Target, a DUF4183 domain-containing protein: MAYVKDYDLYIRQKVGPSLPGTGLGNVTLEILGGADGINKIFQLSAPANFLQLYKNGLFMTPGPDYDYVFDGSTITFNEPPGAGAVITALCWRV

Starting binder, a 113-residue nanobody (VHH): DVQLQASGGGSVQAGGSLRLSCVASQNISDLKQSGWYRQVPGSQRERVALIADDSTNYAGSVEGRFTISRDNAKNSIYLQMNNLKPEDSAVYYCRAFYSTLYWGQGTQVTVSS

A model of the two together, with the target as the first chain:
């Protein structure tokens, strides 16, 4: 799985549909620390245009009435993830 | 549409304290995130402190010295700044986020050595 455009297509087939197109940007995956059952606020290492967020492998639904909101740099969960939860962000940057 | 009015800036000597206030024109109880950013001329705005309900997040450079809080009844967000350093000199902006970012006017903080 070693190409930007074909990697996006391959990822959609393996992990589900990607919400946005990426154009010519980079796709990265990072694991976010700070899940302790209290903290709702998580920072990306750098701003991103779009992201898909997973908690313990479960796809999280964006939106103020769903699981989290995202402002381009900061993820804010509506309910704090439990201690030891693995928060994975798949980010698109153009 | 949310309008934000920041106040409480001023001049203080190193080691001093200031409390910034930000009053929203409308109900802030439904906001997903709010907080404070700061900017020195020629640089990008940087995160200082964020709050979402009882969850707080601080830049490393201010952790332990600054405290963010909010009072939903007064539609206000506060930043208590203790043990101020000259490096903290900047224009401080409050902001609010639900699905759109709203920024307040800045308030100048100047810390002299």
């Amino acid at each position: 799985m070693a190409y930007v455009k074909d990697y996006d297509l391959y990822i959609r087939q393996k992990v589900g549909p990607s919400l946005p197109g990426t154009g010519l940007g980079n796709v990265t995956l990072e694991i976010l620390g700070g899940a302790d059952g209290i903290n709702k606020i998580f920072q990306l290492s750098a701003p991103a245009n779009f992201l898909q967020l997973y908690k313990n492998g479960l796809f999280m639904t964006p939106g103020p009435d769903y699981d989290y909101v995202f402002d381009g740099s900061t993820i804010t969960f509506n309910e704090p993830p439990g201690a030891g939860a693995v928060i994975t962000a798949l980010c698109w940057r153009v | 549409d949310v309008q934000l009015q920041a106040s409480g800036g001023g001049s203080v000597q190193a080691g001093g304290s200031l409390r910034l206030s930000c009053v929203a024109s409308q109900n802030i109880s439904d906001l997903k995130q709010s907080g404070w950013y700061r900017q020195v001329p020629g640089s990008q705005r940087e995160r200082v402190a964020l709050i979402a309900d009882d969850s707080t997040n601080y830049a490393g450079s201010v952790e332990g010295r600054f405290t963010i809080s909010r009072d939903n009844a007064k539609n206000s967000i506060y930043l208590q700044m203790n043990n101020l350093k000259p490096e903290d000199s900047a224009v401080y902006y409050c902001r609010a986020f639900y699905s759109t970012l709203y920024w307040g006017q800045g308030t100048q903080v100047t810390v002299s050595s």

The starting site spanned target strand residues, including I41, Q43, V69, T74 and T76, and loop residues N39, K40, P64 and D71. The binder's CDR2 covered the region around I41, while CDR1 and CDR3 met the region around V69. Numbering is sequential along each chain and follows no antibody scheme. Nothing was assayed; all structures and effects on binding were predicted. Each trial was built on and compared with the best design so far, called the reference.

Trial 1 made N57->L in CDR2, where the asparagine lay against target I41 and hydrogen-bonded to Q43. With this mutation, the binder was predicted to bind less avidly. No reliable pose emerged. Leucine is similar in size but has no amide, so losing the bond to Q43 was a likely cause.

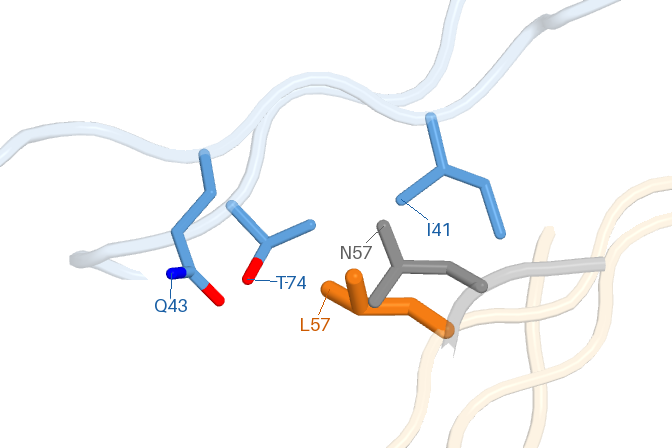
N57->L beside target I41, Q43 and T74, with the old side chain gray, the new one orange and target residues blue. Throughout, dashed lines are the polar contacts of just the one model drawn; the text goes by what most predictions agree on, which may be fewer bonds.

Trial 2 combined Q33->V in CDR1 with T100->E in CDR3. Q33 hydrogen-bonded to target T76, whereas T100 had no lasting contact. By the model's reckoning, the variant was a stronger binder, and it became the reference. V33 rested against T76, E100 stayed free of the target, and binder F97 lost contact with target F70 and D71. A compact valine may have suited the threonine's methyl group, but neither mutation was tested alone.

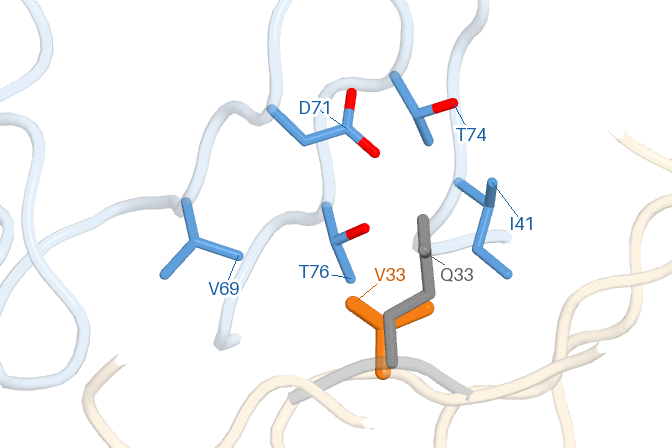
Q33->V with target T76 and nearby I41, V69, D71 and T74.

Trial 3 paired L50->F in CDR2 with F97->W in CDR3. L50 sat against target I41 and T74, and F97 against V69. The pair was expected to leave the binder far less able to bind. The variant could not be placed with confidence, perhaps because one or both larger side chains crowded the target's strands.

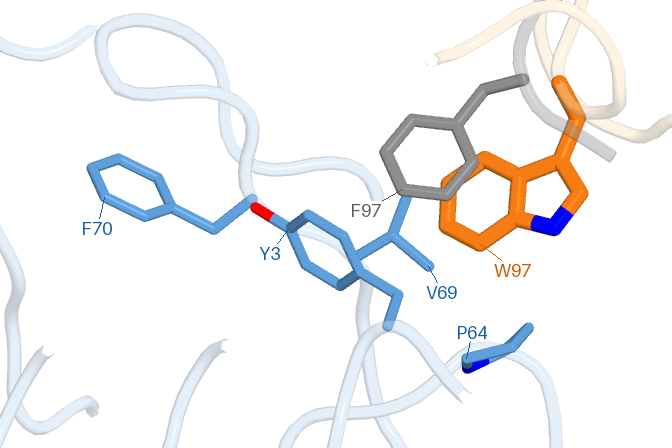
F97->W overlaid on the reference pose, with target Y3, P64, V69 and F70.

Trial 4 made N57->V and F97->I. N57 touched target I41 and hydrogen-bonded to Q43, while F97 touched V69. With both mutations, the binder was predicted to bind far less avidly. Its pose was uncertain; loss of the amide, the aromatic ring or both could have been responsible.

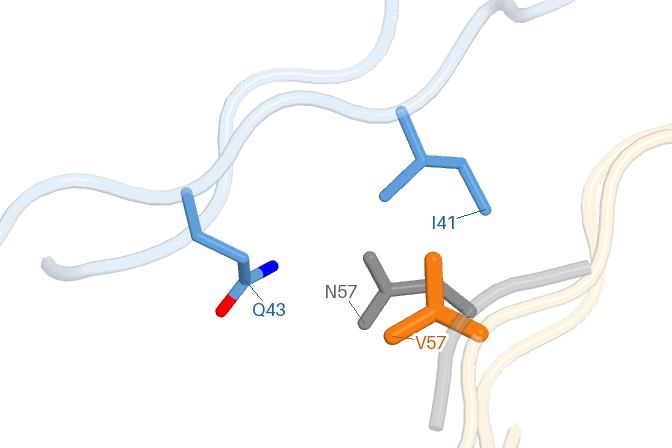
N57->V with target I41 and Q43.

Trial 5 joined D53->G in CDR2, where the aspartate formed a salt bridge with target K40, to F97->M at the V69 contact. The model rated this variant a weaker binder than the reference. M97 still reached V69, but G53 made no stable contact, and binder S55 traded its hydrogen bond to target N39 for one to the I38 backbone. The missing charge pair was a plausible cause, though it was not isolated.

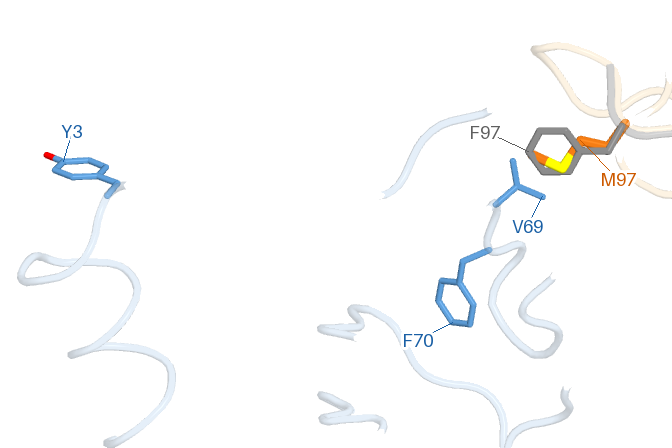
F97->M with target Y3, V69 and F70.

Trial 6 combined S55->T in CDR2 with R95->Y in CDR3. S55 lay against target K40 and hydrogen-bonded to its backbone and to N39; R95 formed a salt bridge with target D71. The variant was expected to be much less able to bind, and it gave no dependable pose. Tyrosine cannot replace arginine's charge, and threonine's extra methyl may have fitted poorly against the loop.

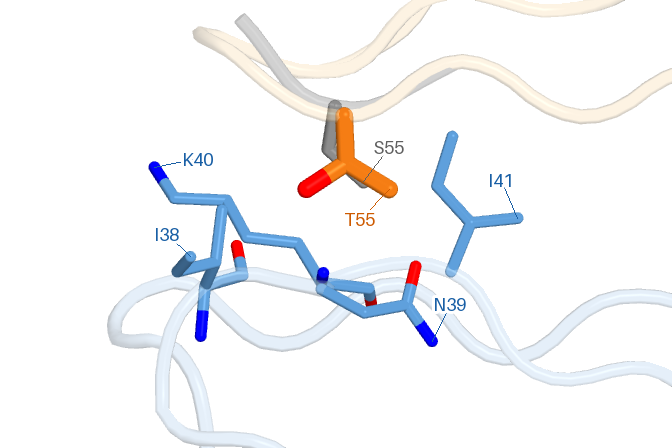
S55->T overlaid on the reference pose, with target I38, N39, K40 and I41.

Trial 7 tested F97->I alone, replacing the ring that rested on target V69. With isoleucine there, predicted binding was much weaker, and the binding geometry was unresolved. In this background, CDR3 may have had too little other contact to tolerate a smaller, branched side chain.

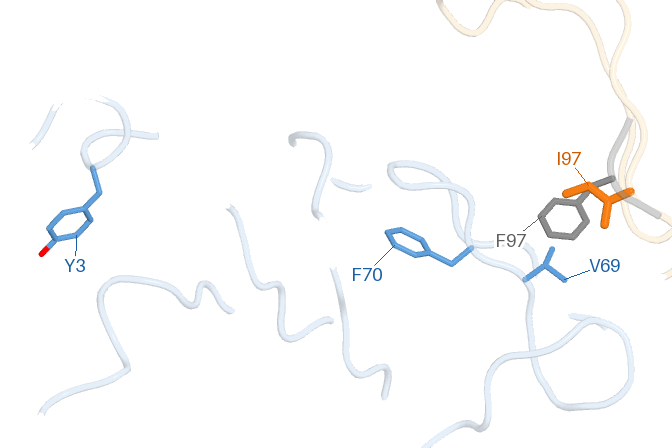
F97->I with target Y3, V69 and F70.

Trial 8 made I51->L in CDR2 and R95->D. I51 only grazed target I41, while R95 paired with D71. By the model's estimate, the variant was a far weaker binder than the reference. No trustworthy complex was obtained. Placing an acid opposite D71 probably turned attraction into repulsion, although I51->L may also have contributed.

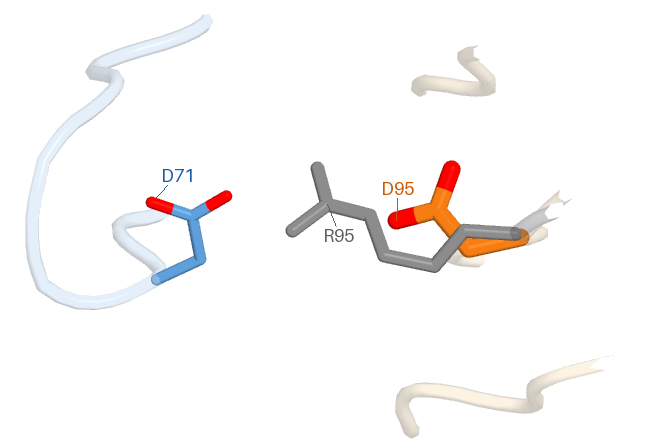
R95->D overlaid on the reference pose, with target D71.

Trial 9 made L101->I at a CDR3 position with no persistent target contact. The mutation was expected to leave the binder better able to bind, and it was carried forward. I101 only brushed target D71, but binder F97 regained F70 and D71, and binder Y98 met target P64. The benefit may have been indirect, with the beta-branched residue adjusting the shape of CDR3.

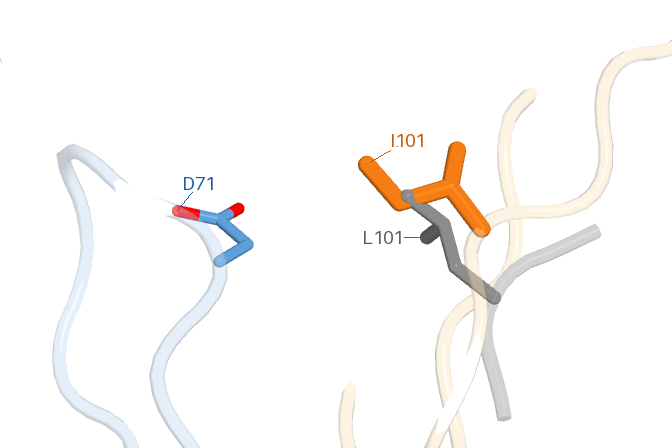
L101->I with target D71.

Trial 10 made S55->I. The serine hydrogen-bonded to target N39 and the K40 backbone and touched K40 and I41. With this mutation, the binder was predicted to bind far less avidly. I55 lay against I38, K40 and I41 but formed neither hydrogen bond, suggesting that nonpolar contact could not replace a small hydroxyl at this loop.

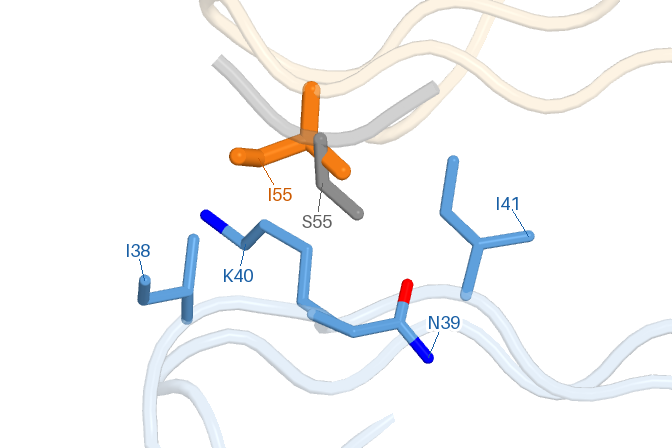
S55->I with target I38, N39, K40 and I41.

Trial 11 made D53->Y at the salt bridge with target K40. The model judged the variant a weaker binder than the reference. Y53 scarcely reached the lysine. As with glycine in trial 5, removal of the negative charge was the likely reason.

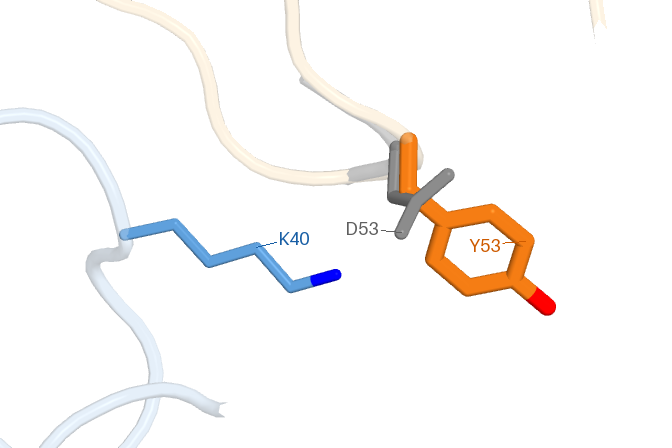
D53->Y with target K40.

Trial 12 combined V33->Y with the reversion I101->L. V33 contacted target T76, and I101 lightly touched D71. The pair was expected to leave the binder far less able to bind, and no pose could be assigned with confidence. The reversion undid an earlier gain, and tyrosine may also have been too bulky beside T76.

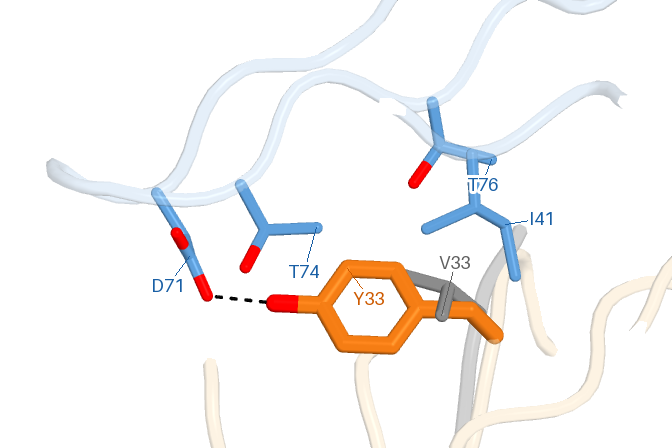
V33->Y with target I41, D71, T74 and T76.

Trial 13 made F97->I and S99->Y in CDR3. F97 covered target V69, F70 and D71, and S99 touched P64. With both mutations, the binder was predicted to bind more avidly, and it became the reference. I97 kept only V69, while Y99 lay against P64 and D65 and hydrogen-bonded to D65. Binder framework residue Y37 gained a hydrogen bond to target D71, binder A52 reached target K40, and binder Y98 left P64. Because F97->I alone had fared badly, the tyrosine's reach and hydroxyl probably compensated, although this background also differed by carrying I101.

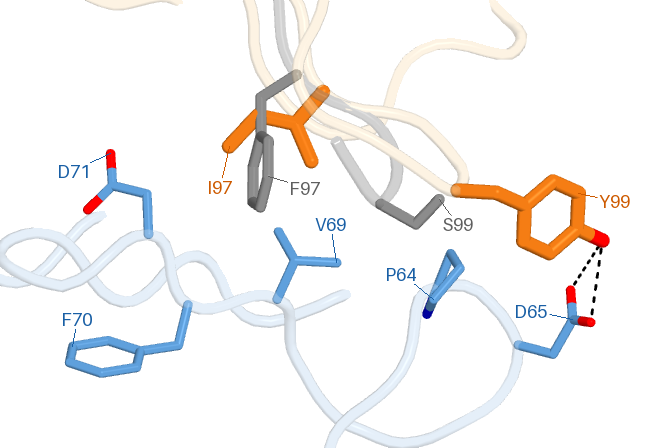
F97->I and S99->Y with target P64, D65, V69, F70 and D71.

Trial 14 paired S55->T with N57->Q. S55 touched target N39, K40 and I41 and hydrogen-bonded to N39 and the K40 backbone; N57 touched I41 and bonded to Q43. By the model's reckoning, the variant was a far weaker binder. Q57 preserved the asparagine's contacts and added a bond to the I41 backbone, but T55 lost the serine's hydrogen bonds. Target D71 gained contact with binder I97 and lost its bond to Y37. Position 55 was the likelier source of harm, though the mutations were not separated.

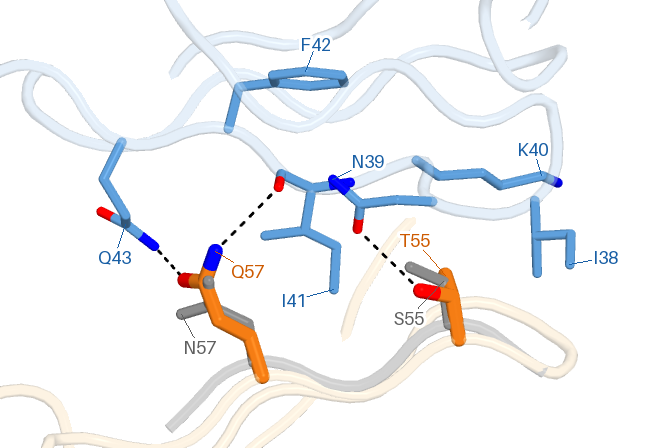
S55->T and N57->Q with target residues I38 through Q43.

Trial 15 made L31->F in CDR1, where the leucine had no sustained contact with the target. The mutation was expected to leave the binder better able to bind, and it was retained. F31 had no sustained contact either, so the interface did not explain the gain.

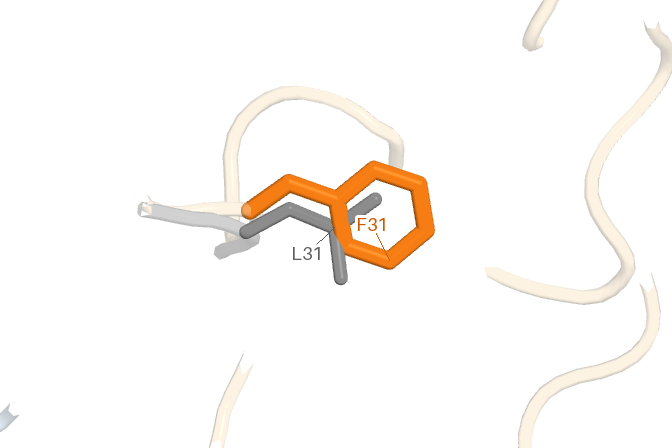
L31->F, with no target residue close enough to be drawn.

Trial 16 made R95->N at the salt bridge with target D71. With asparagine there, the binder was predicted to bind far less avidly. N95 did not engage the target, although binder K32, I97 and Y98 picked up contacts with target N78, D71 and P64, respectively. These apparently could not make up for a long, positively charged side chain, consistent with trials 6 and 8.

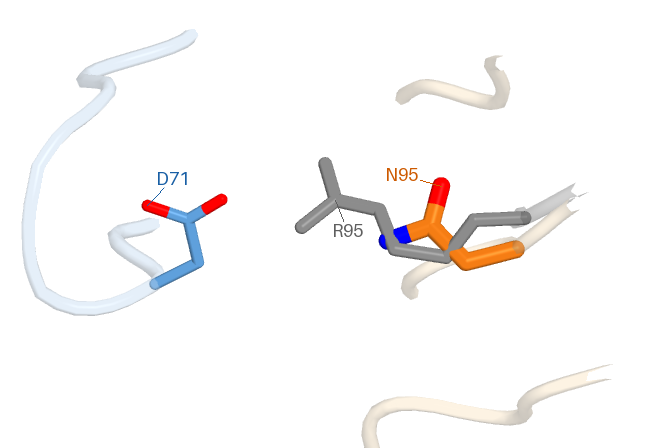
R95->N with target D71.

The best design came from trial 15 and carried L31->F, Q33->V, F97->I, S99->Y, T100->E and L101->I. It was predicted to bind far better than the starting nanobody, with a confidently modelled interface.

Final sequence: DVQLQASGGGSVQAGGSLRLSCVASQNISDFKVSGWYRQVPGSQRERVALIADDSTNYAGSVEGRFTISRDNAKNSIYLQMNNLKPEDSAVYYCRAIYYEIYWGQGTQVTVSS

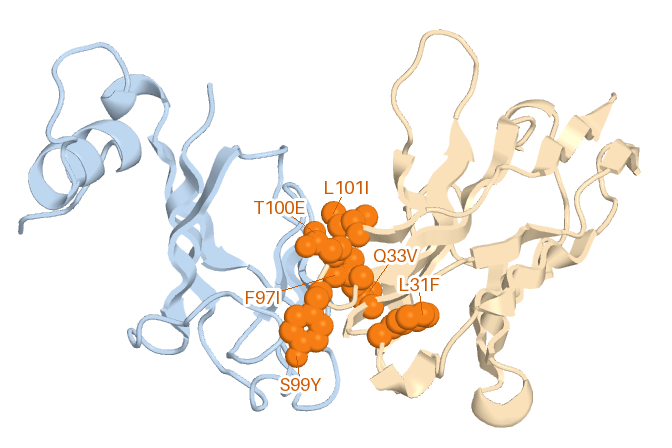
The whole final complex, with the target pale blue, the binder pale orange and side chains that differ from the start as orange spheres.

Overall, the predictions favored a binder with moderately sized nonpolar side chains over the target's strands and well-matched polar partners around them. Binder L50 and A52 covered target I41, V33 met T76, and I97 and K32 met V69, with K32 also bonding to the P64 backbone. The preferred polar residues were an acid at binder position 53 for target K40, arginine at 95 for D71, serine at 55 for N39 and the K40 backbone, and an amide at 57 for Q43. Framework Y37 and R47 added hydrogen bonds to target D71 and Q43, respectively. Tyrosine at 99 extended the interface to target D65, and isoleucine at 97 was favored only in its company. F31 and I101 helped despite little or no direct contact. The predictions argued against removing either salt bridge, enlarging S55 or making position 57 nonpolar and, less certainly because the mutations came in pairs, against adding aromatic bulk at 33, 50 or 97.